Editing a nanobody against a winged helix-turn-helix regulator

The binder covers a surface of a winged helix-turn-helix transcriptional regulator made of helices, adjoining loops and a little strand, where polar and charged side chains lie beside hydrophobic ones. All structures and effects on binding described here are inferred by computation, and none has been measured.

Target sequence: MENLDDFLKITGALNDESRVKILAFLQKYGTLCVCDLQNSLQMIQSRLSRHLKILKDAGFLSVERKGVWAYYGLNENMNSHCKNALNEIQNIKLNLPELNRITQKEKCF

Starting nanobody: QVQLQESGGGLVMTGGSLRLSCAVSGRTFSLKSMAWFRQAPGKEREFVSGMSLVFGFTYSADSVKDRFTISRDKTKNTVYLQMNSLKPEDTAVYYCAAGKRDGAEWTAEEQASAYWGQGTQVTVSS

Predicted structure:
Amino acid sequence: MENLDDFLKITGALNDESRVKILAFLQKYGTLCVCDLQNSLQMIQSRLSRHLKILKDAGFLSVERKGVWAYYGLNENMNSHCKNALNEIQNIKLNLPELNRITQKEKCF
Amino acid sequence: QVQLQESGGGLVMTGGSLRLSCAVSGRTFSLKSMAWFRQAPGKEREFVSGMSLVFGFTYSADSVKDRFTISRDKTKNTVYLQMNSLKPEDTAVYYCAAGKRDGAEWTAEEQASAYWGQGTQVTVSS
Repeated sequence: MENLDDFLKITGALNDESRVKILAFLQKYGTLCVCDLQNSLQMIQSRLSRHLKILKDAGFLSVERKGVWAYYGLNENMNSHCKNALNEIQNIKLNLPELNRITQKEKCF
Repeated sequence: QVQLQESGGGLVMTGGSLRLSCAVSGRTFSLKSMAWFRQAPGKEREFVSGMSLVFGFTYSADSVKDRFTISRDKTKNTVYLQMNSLKPEDTAVYYCAAGKRDGAEWTAEEQASAYWGQGTQVTVSS
């Protein structure tokens, strides 16, 4: 653990049911287009974007563009603190929705 | 471009232990996940245990999670399946699979695009 600010940022990012579910969903299905993630979680776009930013800023997520598509996945360079949290999350029994890919990809950036 | 070779199968008594190995060779830089599957005669191939090559997370089917452990030796490019407390219902051909996606769920699409080994027979006698 690097310092108190990093610890508080990570802990704060985890203190939300939706953010824990987003992490668990990406751990289950891997990197996803943001539209498939939104469609599967049935979350308002502005809320999903805020959650993804908080998780990315805390070091849990990375984003990659493939053409016009934004893909979010677990950060391959996450520190051990984030990794330990994900290990704990995978043991939590969560009611996750099924992956539900959007059929008209033109709407996914 | 990726080759997988399983070894370590054989005949073992109920309650015994066996360790399977999967040697991975070729262009392995794109691989993000590894898994063991098994197929008994007359049954569909089923997921046994898997791991993330990127993060080291492991996951196992409920039927085996207290008895089977997946692990990796990065220096040998080898993935293992330690099988303990073996039962006759564990009798199957065991397959090693390597995928380009890092997720715990091996969808039909991911299985179809994965690299597969030839399989190794495990027989558990009573």

Numbering runs sequentially along each chain, without an antibody scheme. Edits are always to the binder, and each variant is compared with the parent, the best design so far.

1. Binder V54, in CDR2, rests against target E76, while E110, in CDR3, has no steady contact. What does V54F/E110D do? The variant is a better predicted binder and becomes the parent. F54 still meets E76, and D110 stays out of contact. Nearby, binder F57 gains target L74 and Q90 but leaves N87, and the backbone of binder T58 hydrogen-bonds to Q90. Binder K32 loses its salt bridge to E76, and A104 its backbone bond to target Q27. CDR2 may be seated better, but neither edit can be credited alone.

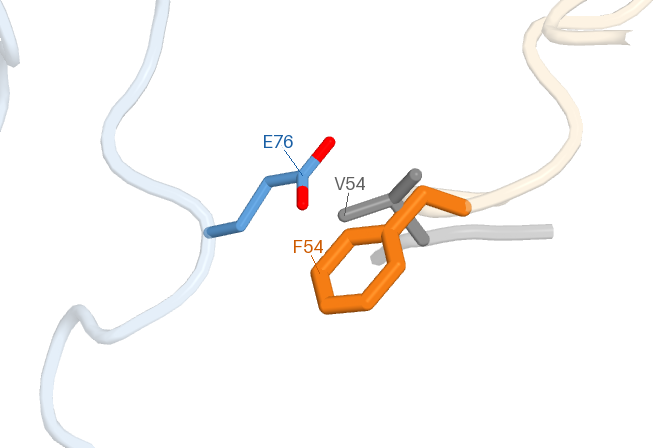
V54F beside target E76, with the old side chain in gray, the new one in orange and target residues in blue. Here and below, any dashes link polar atoms that lie close in one sampled model; the text counts only contacts that most of the models share.

2. Binder F29, in CDR1, has no steady contact, and F57, in CDR2, touches target Q27, L74, L86 and Q90. How does F29S/F57W compare? It is computed to be strongly unfavorable. W57 keeps those neighbors and adds a hydrogen bond to target N87, while S29 makes no contact, so the interface offers no explanation. A phenylalanine at this point in CDR1 often anchors the loop to the nanobody core, making F29S a plausible but unproven cause.

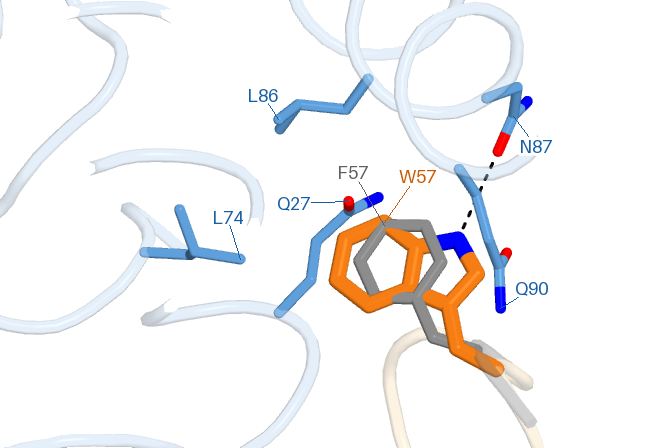
F57W among target Q27, L74, L86, N87 and Q90.

3. Binder F57 has the same neighbors as before. In CDR3, E105 lies against target K28, forming a salt bridge and a backbone hydrogen bond, and A108 has no steady contact. What follows from F57W/E105Y/A108E? The combination is computed to be favorable and is carried forward. W57 additionally reaches target K83, and E108 makes no contact. Y105 gives up the salt bridge, keeps the backbone bond and lies against target K28 and Y29. A ring suits lysine's hydrocarbon stem and a neighboring tyrosine, though the edits share the credit.

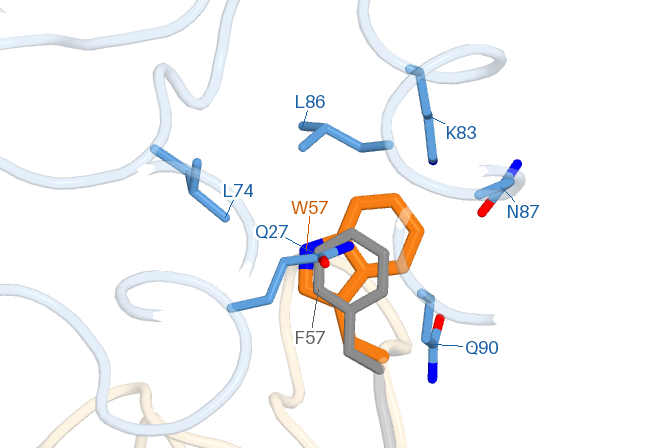
F57W with target Q27, L74, K83, L86, N87 and Q90.

4. Binder E109, in CDR3, touches target R101 and forms a salt bridge with it. What happens with the shorter acid of E109D? Predicted binding is about the same, and the parent stays. D109 keeps both interactions, suggesting that either acid can reach the flexible arginine.

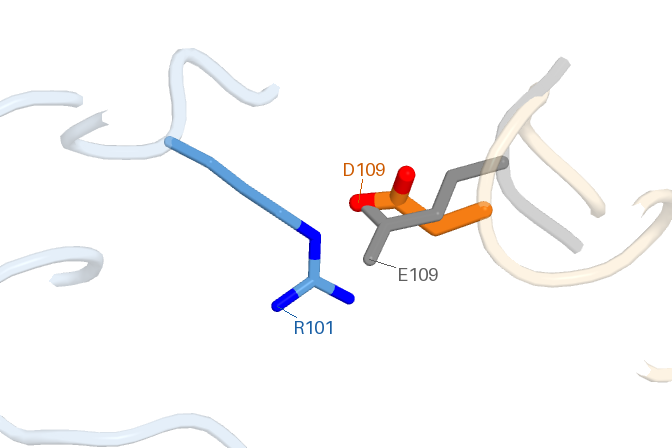
E109D beside target R101.

5. Binder F55, in CDR2, lies against target L74, N75 and E76, and Y105 against target K28 and Y29. How does F55Y/Y105D fare? It is a far poorer predicted binder. The complex cannot be modelled reliably, so there are no new contacts to read. A hydroxyl may be awkward at 55, or aspartate too short to cover the surface at 105, but the two possibilities cannot be separated.

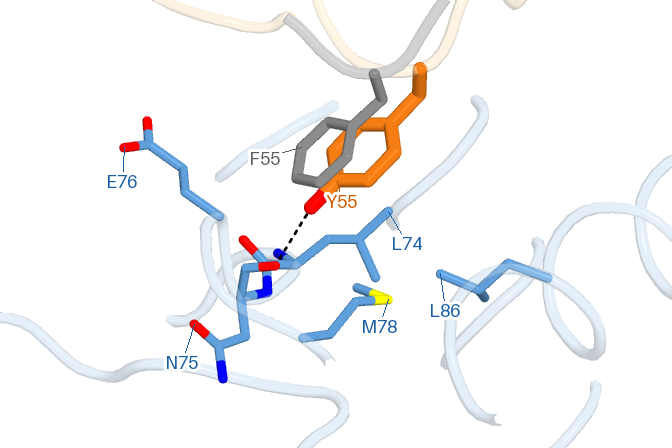
F55Y near target L74, N75, E76, M78 and L86.

6. Binder T58, in CDR2, hydrogen-bonds through its backbone to target Q90. What is the effect of T58A? The edit is computed to be roughly neutral and is not kept. A58 makes the same bond, which probably has little need of the threonine side chain.

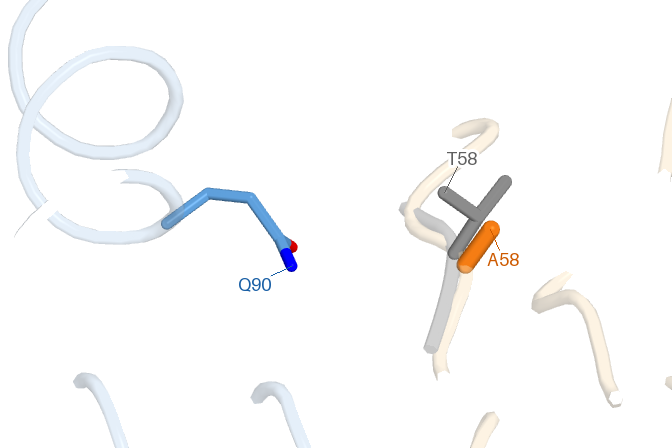
T58A next to target Q90.

7. Binder Y59, in CDR2, leans on target K28. What comes of placing an acid there with Y59E? Predicted binding hardly moves, leaving the parent in place. E59 still touches K28 but forms no salt bridge. Opposite charges at a protein surface can be well satisfied by water, which may be why their proximity adds nothing.

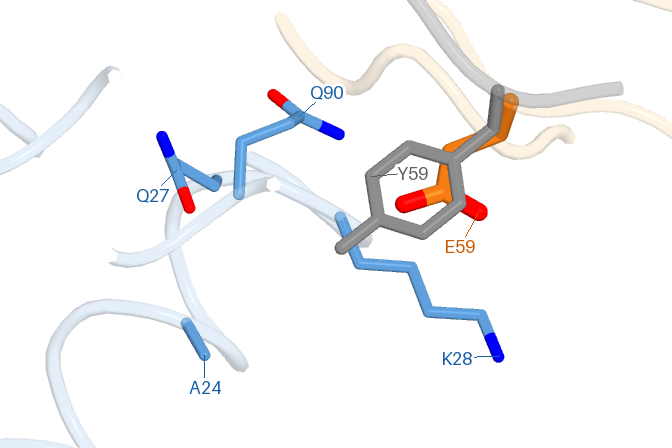
Y59E with target A24, Q27, K28 and Q90.

8. Binder S52, in CDR2, has no steady contact with the target. What does S52N change? The variant is a better predicted binder and becomes the parent. N52 makes no contact either, but binder F55 trades target N75 for M78, a more hydrophobic partner for its ring. Asparagine may shape the loop through internal hydrogen bonds, although the contacts do not establish this.

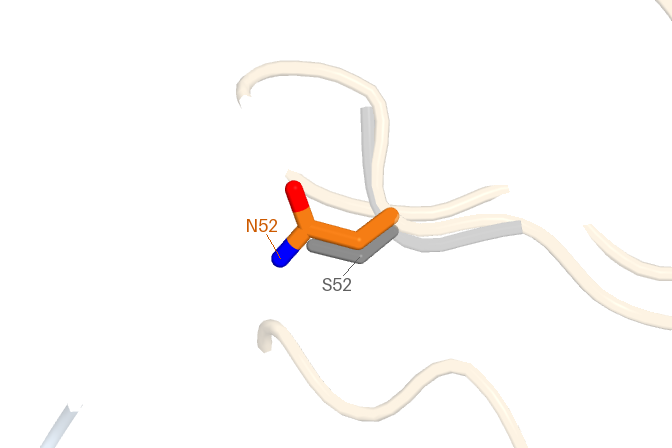
S52N, with no target residue close enough to be drawn.

9. Binder Y105 covers target K28 and Y29 and shares a backbone hydrogen bond with K28. How does the larger ring of Y105W perform? It is computed to be highly unfavorable, and no dependable binding arrangement emerges. Since both glutamate and tyrosine are accommodated here, the wider indole may crowd this helix end and disturb the backbone pairing.

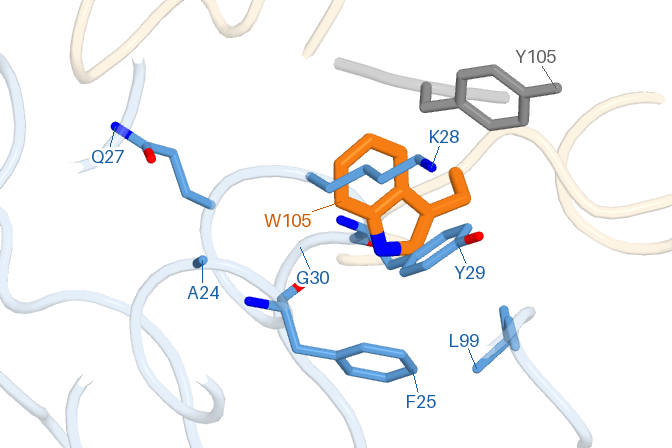
Y105W laid onto the parent's pose, near target Q27, K28, Y29, G30 and L99.

10. Binder Y59 still rests on target K28. What about an uncharged amide, Y59Q? The computed effect is negligible, and tyrosine stays. Q59 touches K28 just as E59 does, so this contact seems to need neither a ring nor a charge.

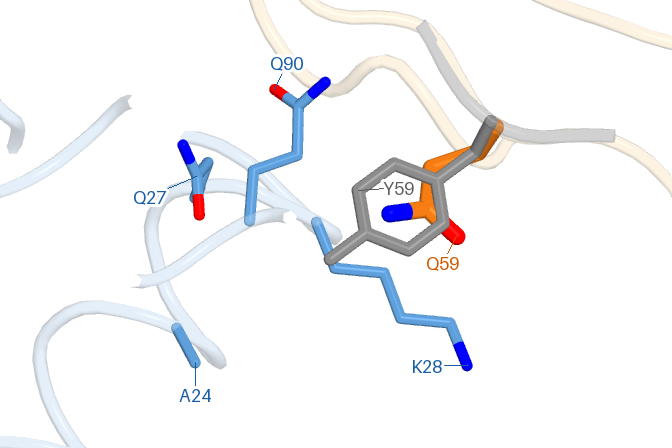
Y59Q with target A24, Q27, K28 and Q90.

11. Binder W57 contacts target Q27, L74, L86 and Q90 and hydrogen-bonds to N87. Where does W57L leave the design? It is about as good a predicted binder as the parent, which is retained. L57 touches Q27, L86 and N87. Elsewhere, binder F55 gains target K83, Y59 hydrogen-bonds to target K28, and A104 regains its backbone bond to target Q27, while binder E109 no longer nestles against target R101. These adjustments may offset the smaller side chain.

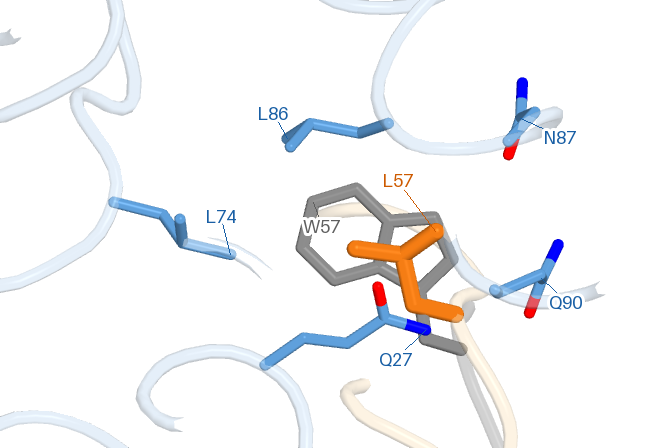
W57L among target Q27, L74, L86, N87 and Q90.

12. Binder F54 sits against target E76. What does a positive charge, F54K, do there? Predicted binding is essentially level, so the edit is dropped. K54 touches E76, but it is binder K32 that forms a salt bridge with that residue. Binder F55 also shifts from target L74 to K83. The E76 contact apparently does not require a ring.

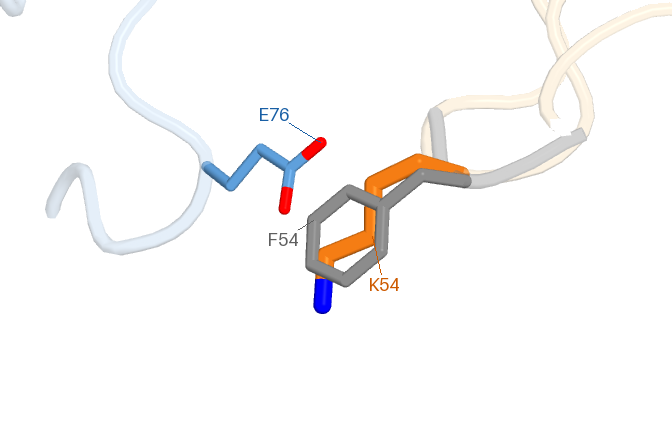
F54K beside target E76.

13. Binder Y59 has target K28 as its partner. What results when Y59F removes the hydroxyl? The change is computed to be about neutral and is not adopted. F59 touches both K28 and target Q27, suggesting that neither the hydroxyl nor the added contact counts for much.

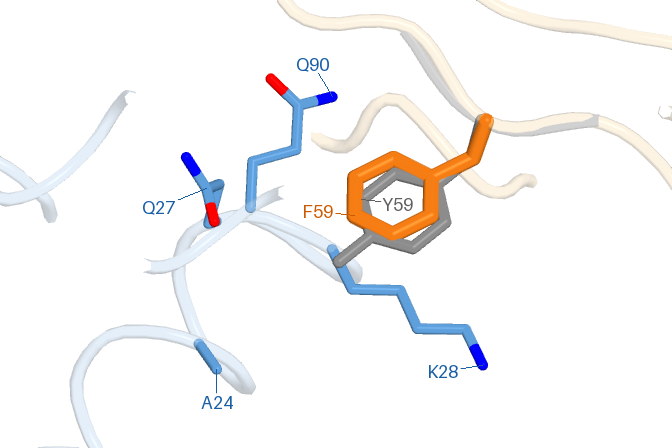
Y59F with target A24, Q27, K28 and Q90.

14. With binder F54 again against target E76, how does the branched side chain of F54I compare? It is neither a better nor a poorer predicted binder, and the parent stands. I54 keeps the contact. As with lysine, binder K32 pairs with E76, and F55 exchanges target L74 for K83. The loop seems to have alternative arrangements of similar merit.

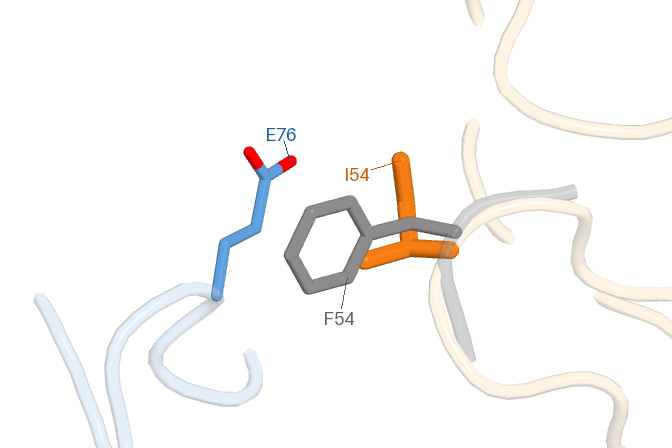
F54I beside target E76.

15. Binder W57 spans target Q27, L74, L86 and Q90, with a hydrogen bond to N87. What does the reversal W57F do? Predicted binding is little changed, and tryptophan remains. F57 keeps the same neighbors without the hydrogen bond, so hydrophobic coverage probably matters more. This also suggests that F29S causes the loss in variant 2, and E105Y or A108E the gain in variant 3, although the backgrounds differ.

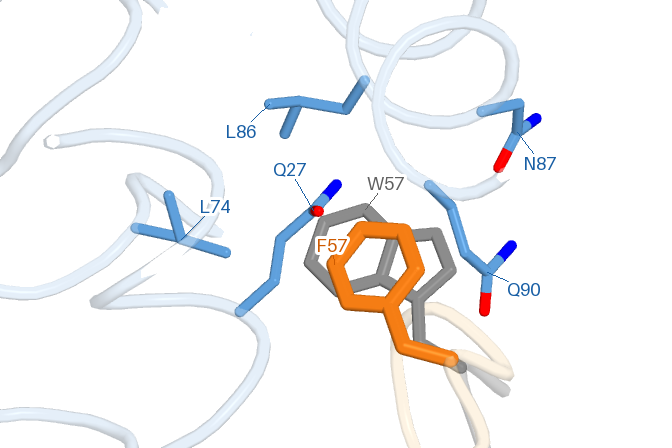
W57F among target Q27, L74, L86, N87 and Q90.

16. Binder F55 contacts target L74, E76 and M78. How does F55N fare? The edit is computed to be unfavorable. N55 holds no steady contact, although binder W57 picks up M78. A small polar amide probably cannot replace the ring's hydrophobic contact with leucine and methionine.

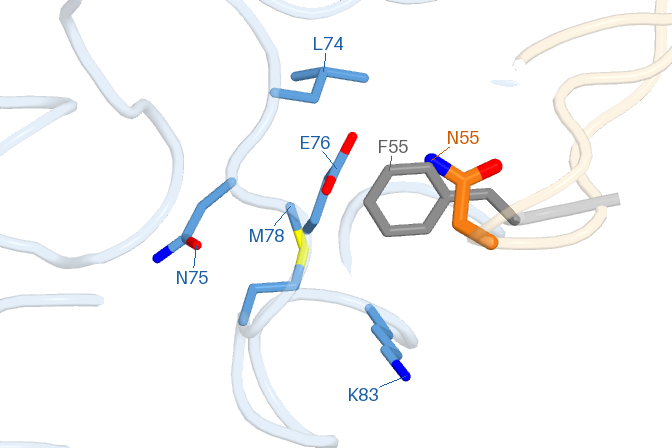
F55N near target L74, N75, E76, M78 and K83.

17. Binder T58 bonds through its backbone to target Q90. Binder R101, in CDR3, hydrogen-bonds to the backbone of target Y29 and T31, and sits near the like charge of the target's own R101. What is the outcome of T58L/R101Y? The variant is a poorer predicted binder. L58 keeps its bond, but Y101 has no steady contact. Losing arginine's hydrogen bonds probably outweighs any relief of repulsion, though a cost from leucine is not excluded.

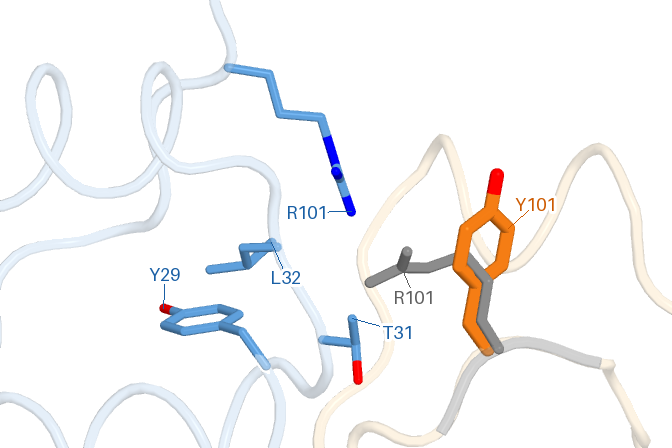
R101Y near target Y29, T31, L32 and R101.

18. Binder T58 has its backbone bond to target Q90. D102, in CDR3, lies against target G30 and T31, hydrogen-bonding to both the backbone and side chain of T31. What does T58A/D102S yield? The pair is computed to be unfavorable. A58 preserves its bond, while S102 keeps only the bond to the T31 backbone, and binder R101 loses its bond to target Y29. Because T58A alone is neutral in an earlier parent, D102S is the likelier cause, perhaps by loosening this polar network.

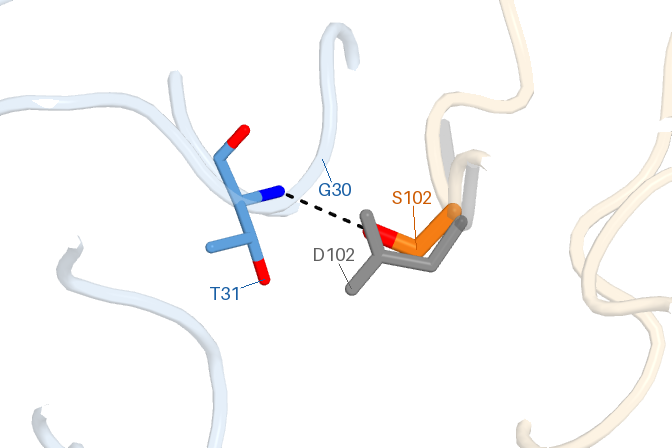
D102S beside target G30 and T31.

The best design overall is variant 8, carrying S52N/V54F/F57W/E105Y/A108E/E110D. It is a far better predicted binder than the start, and its interface is modelled with confidence.

Final nanobody: QVQLQESGGGLVMTGGSLRLSCAVSGRTFSLKSMAWFRQAPGKEREFVSGMNLFFGWTYSADSVKDRFTISRDKTKNTVYLQMNSLKPEDTAVYYCAAGKRDGAYWTEEDQASAYWGQGTQVTVSS

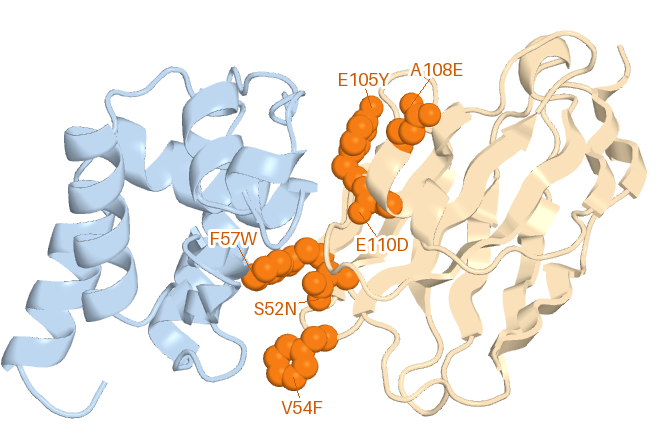
The whole final complex, with the target in pale blue, the binder in pale orange and side chains that differ from the start as orange spheres.

The predictions favor hydrophobic contact from CDR2: phenylalanine at binder 55 against target L74 and M78, and tryptophan, phenylalanine or leucine at 57 against target Q27 and L86. Asparagine at 52 appears to help indirectly. Binder positions 54 and 59 accept varied side chains, and 58 contributes mainly its backbone.

In CDR3, they favor tyrosine at binder 105 over target K28 and Y29, with backbone bonds from 104 and 105 to K28. Binder R101 and D102 appear to secure the target's Y29 to T31 stretch through hydrogen bonds, and either acid at binder 109 pairs with target R101.

The predictions argue against asparagine at binder 55 and tryptophan at 105. Less certainly, because these edits come in pairs, they also discourage F29S, F55Y together with Y105D, R101Y and D102S.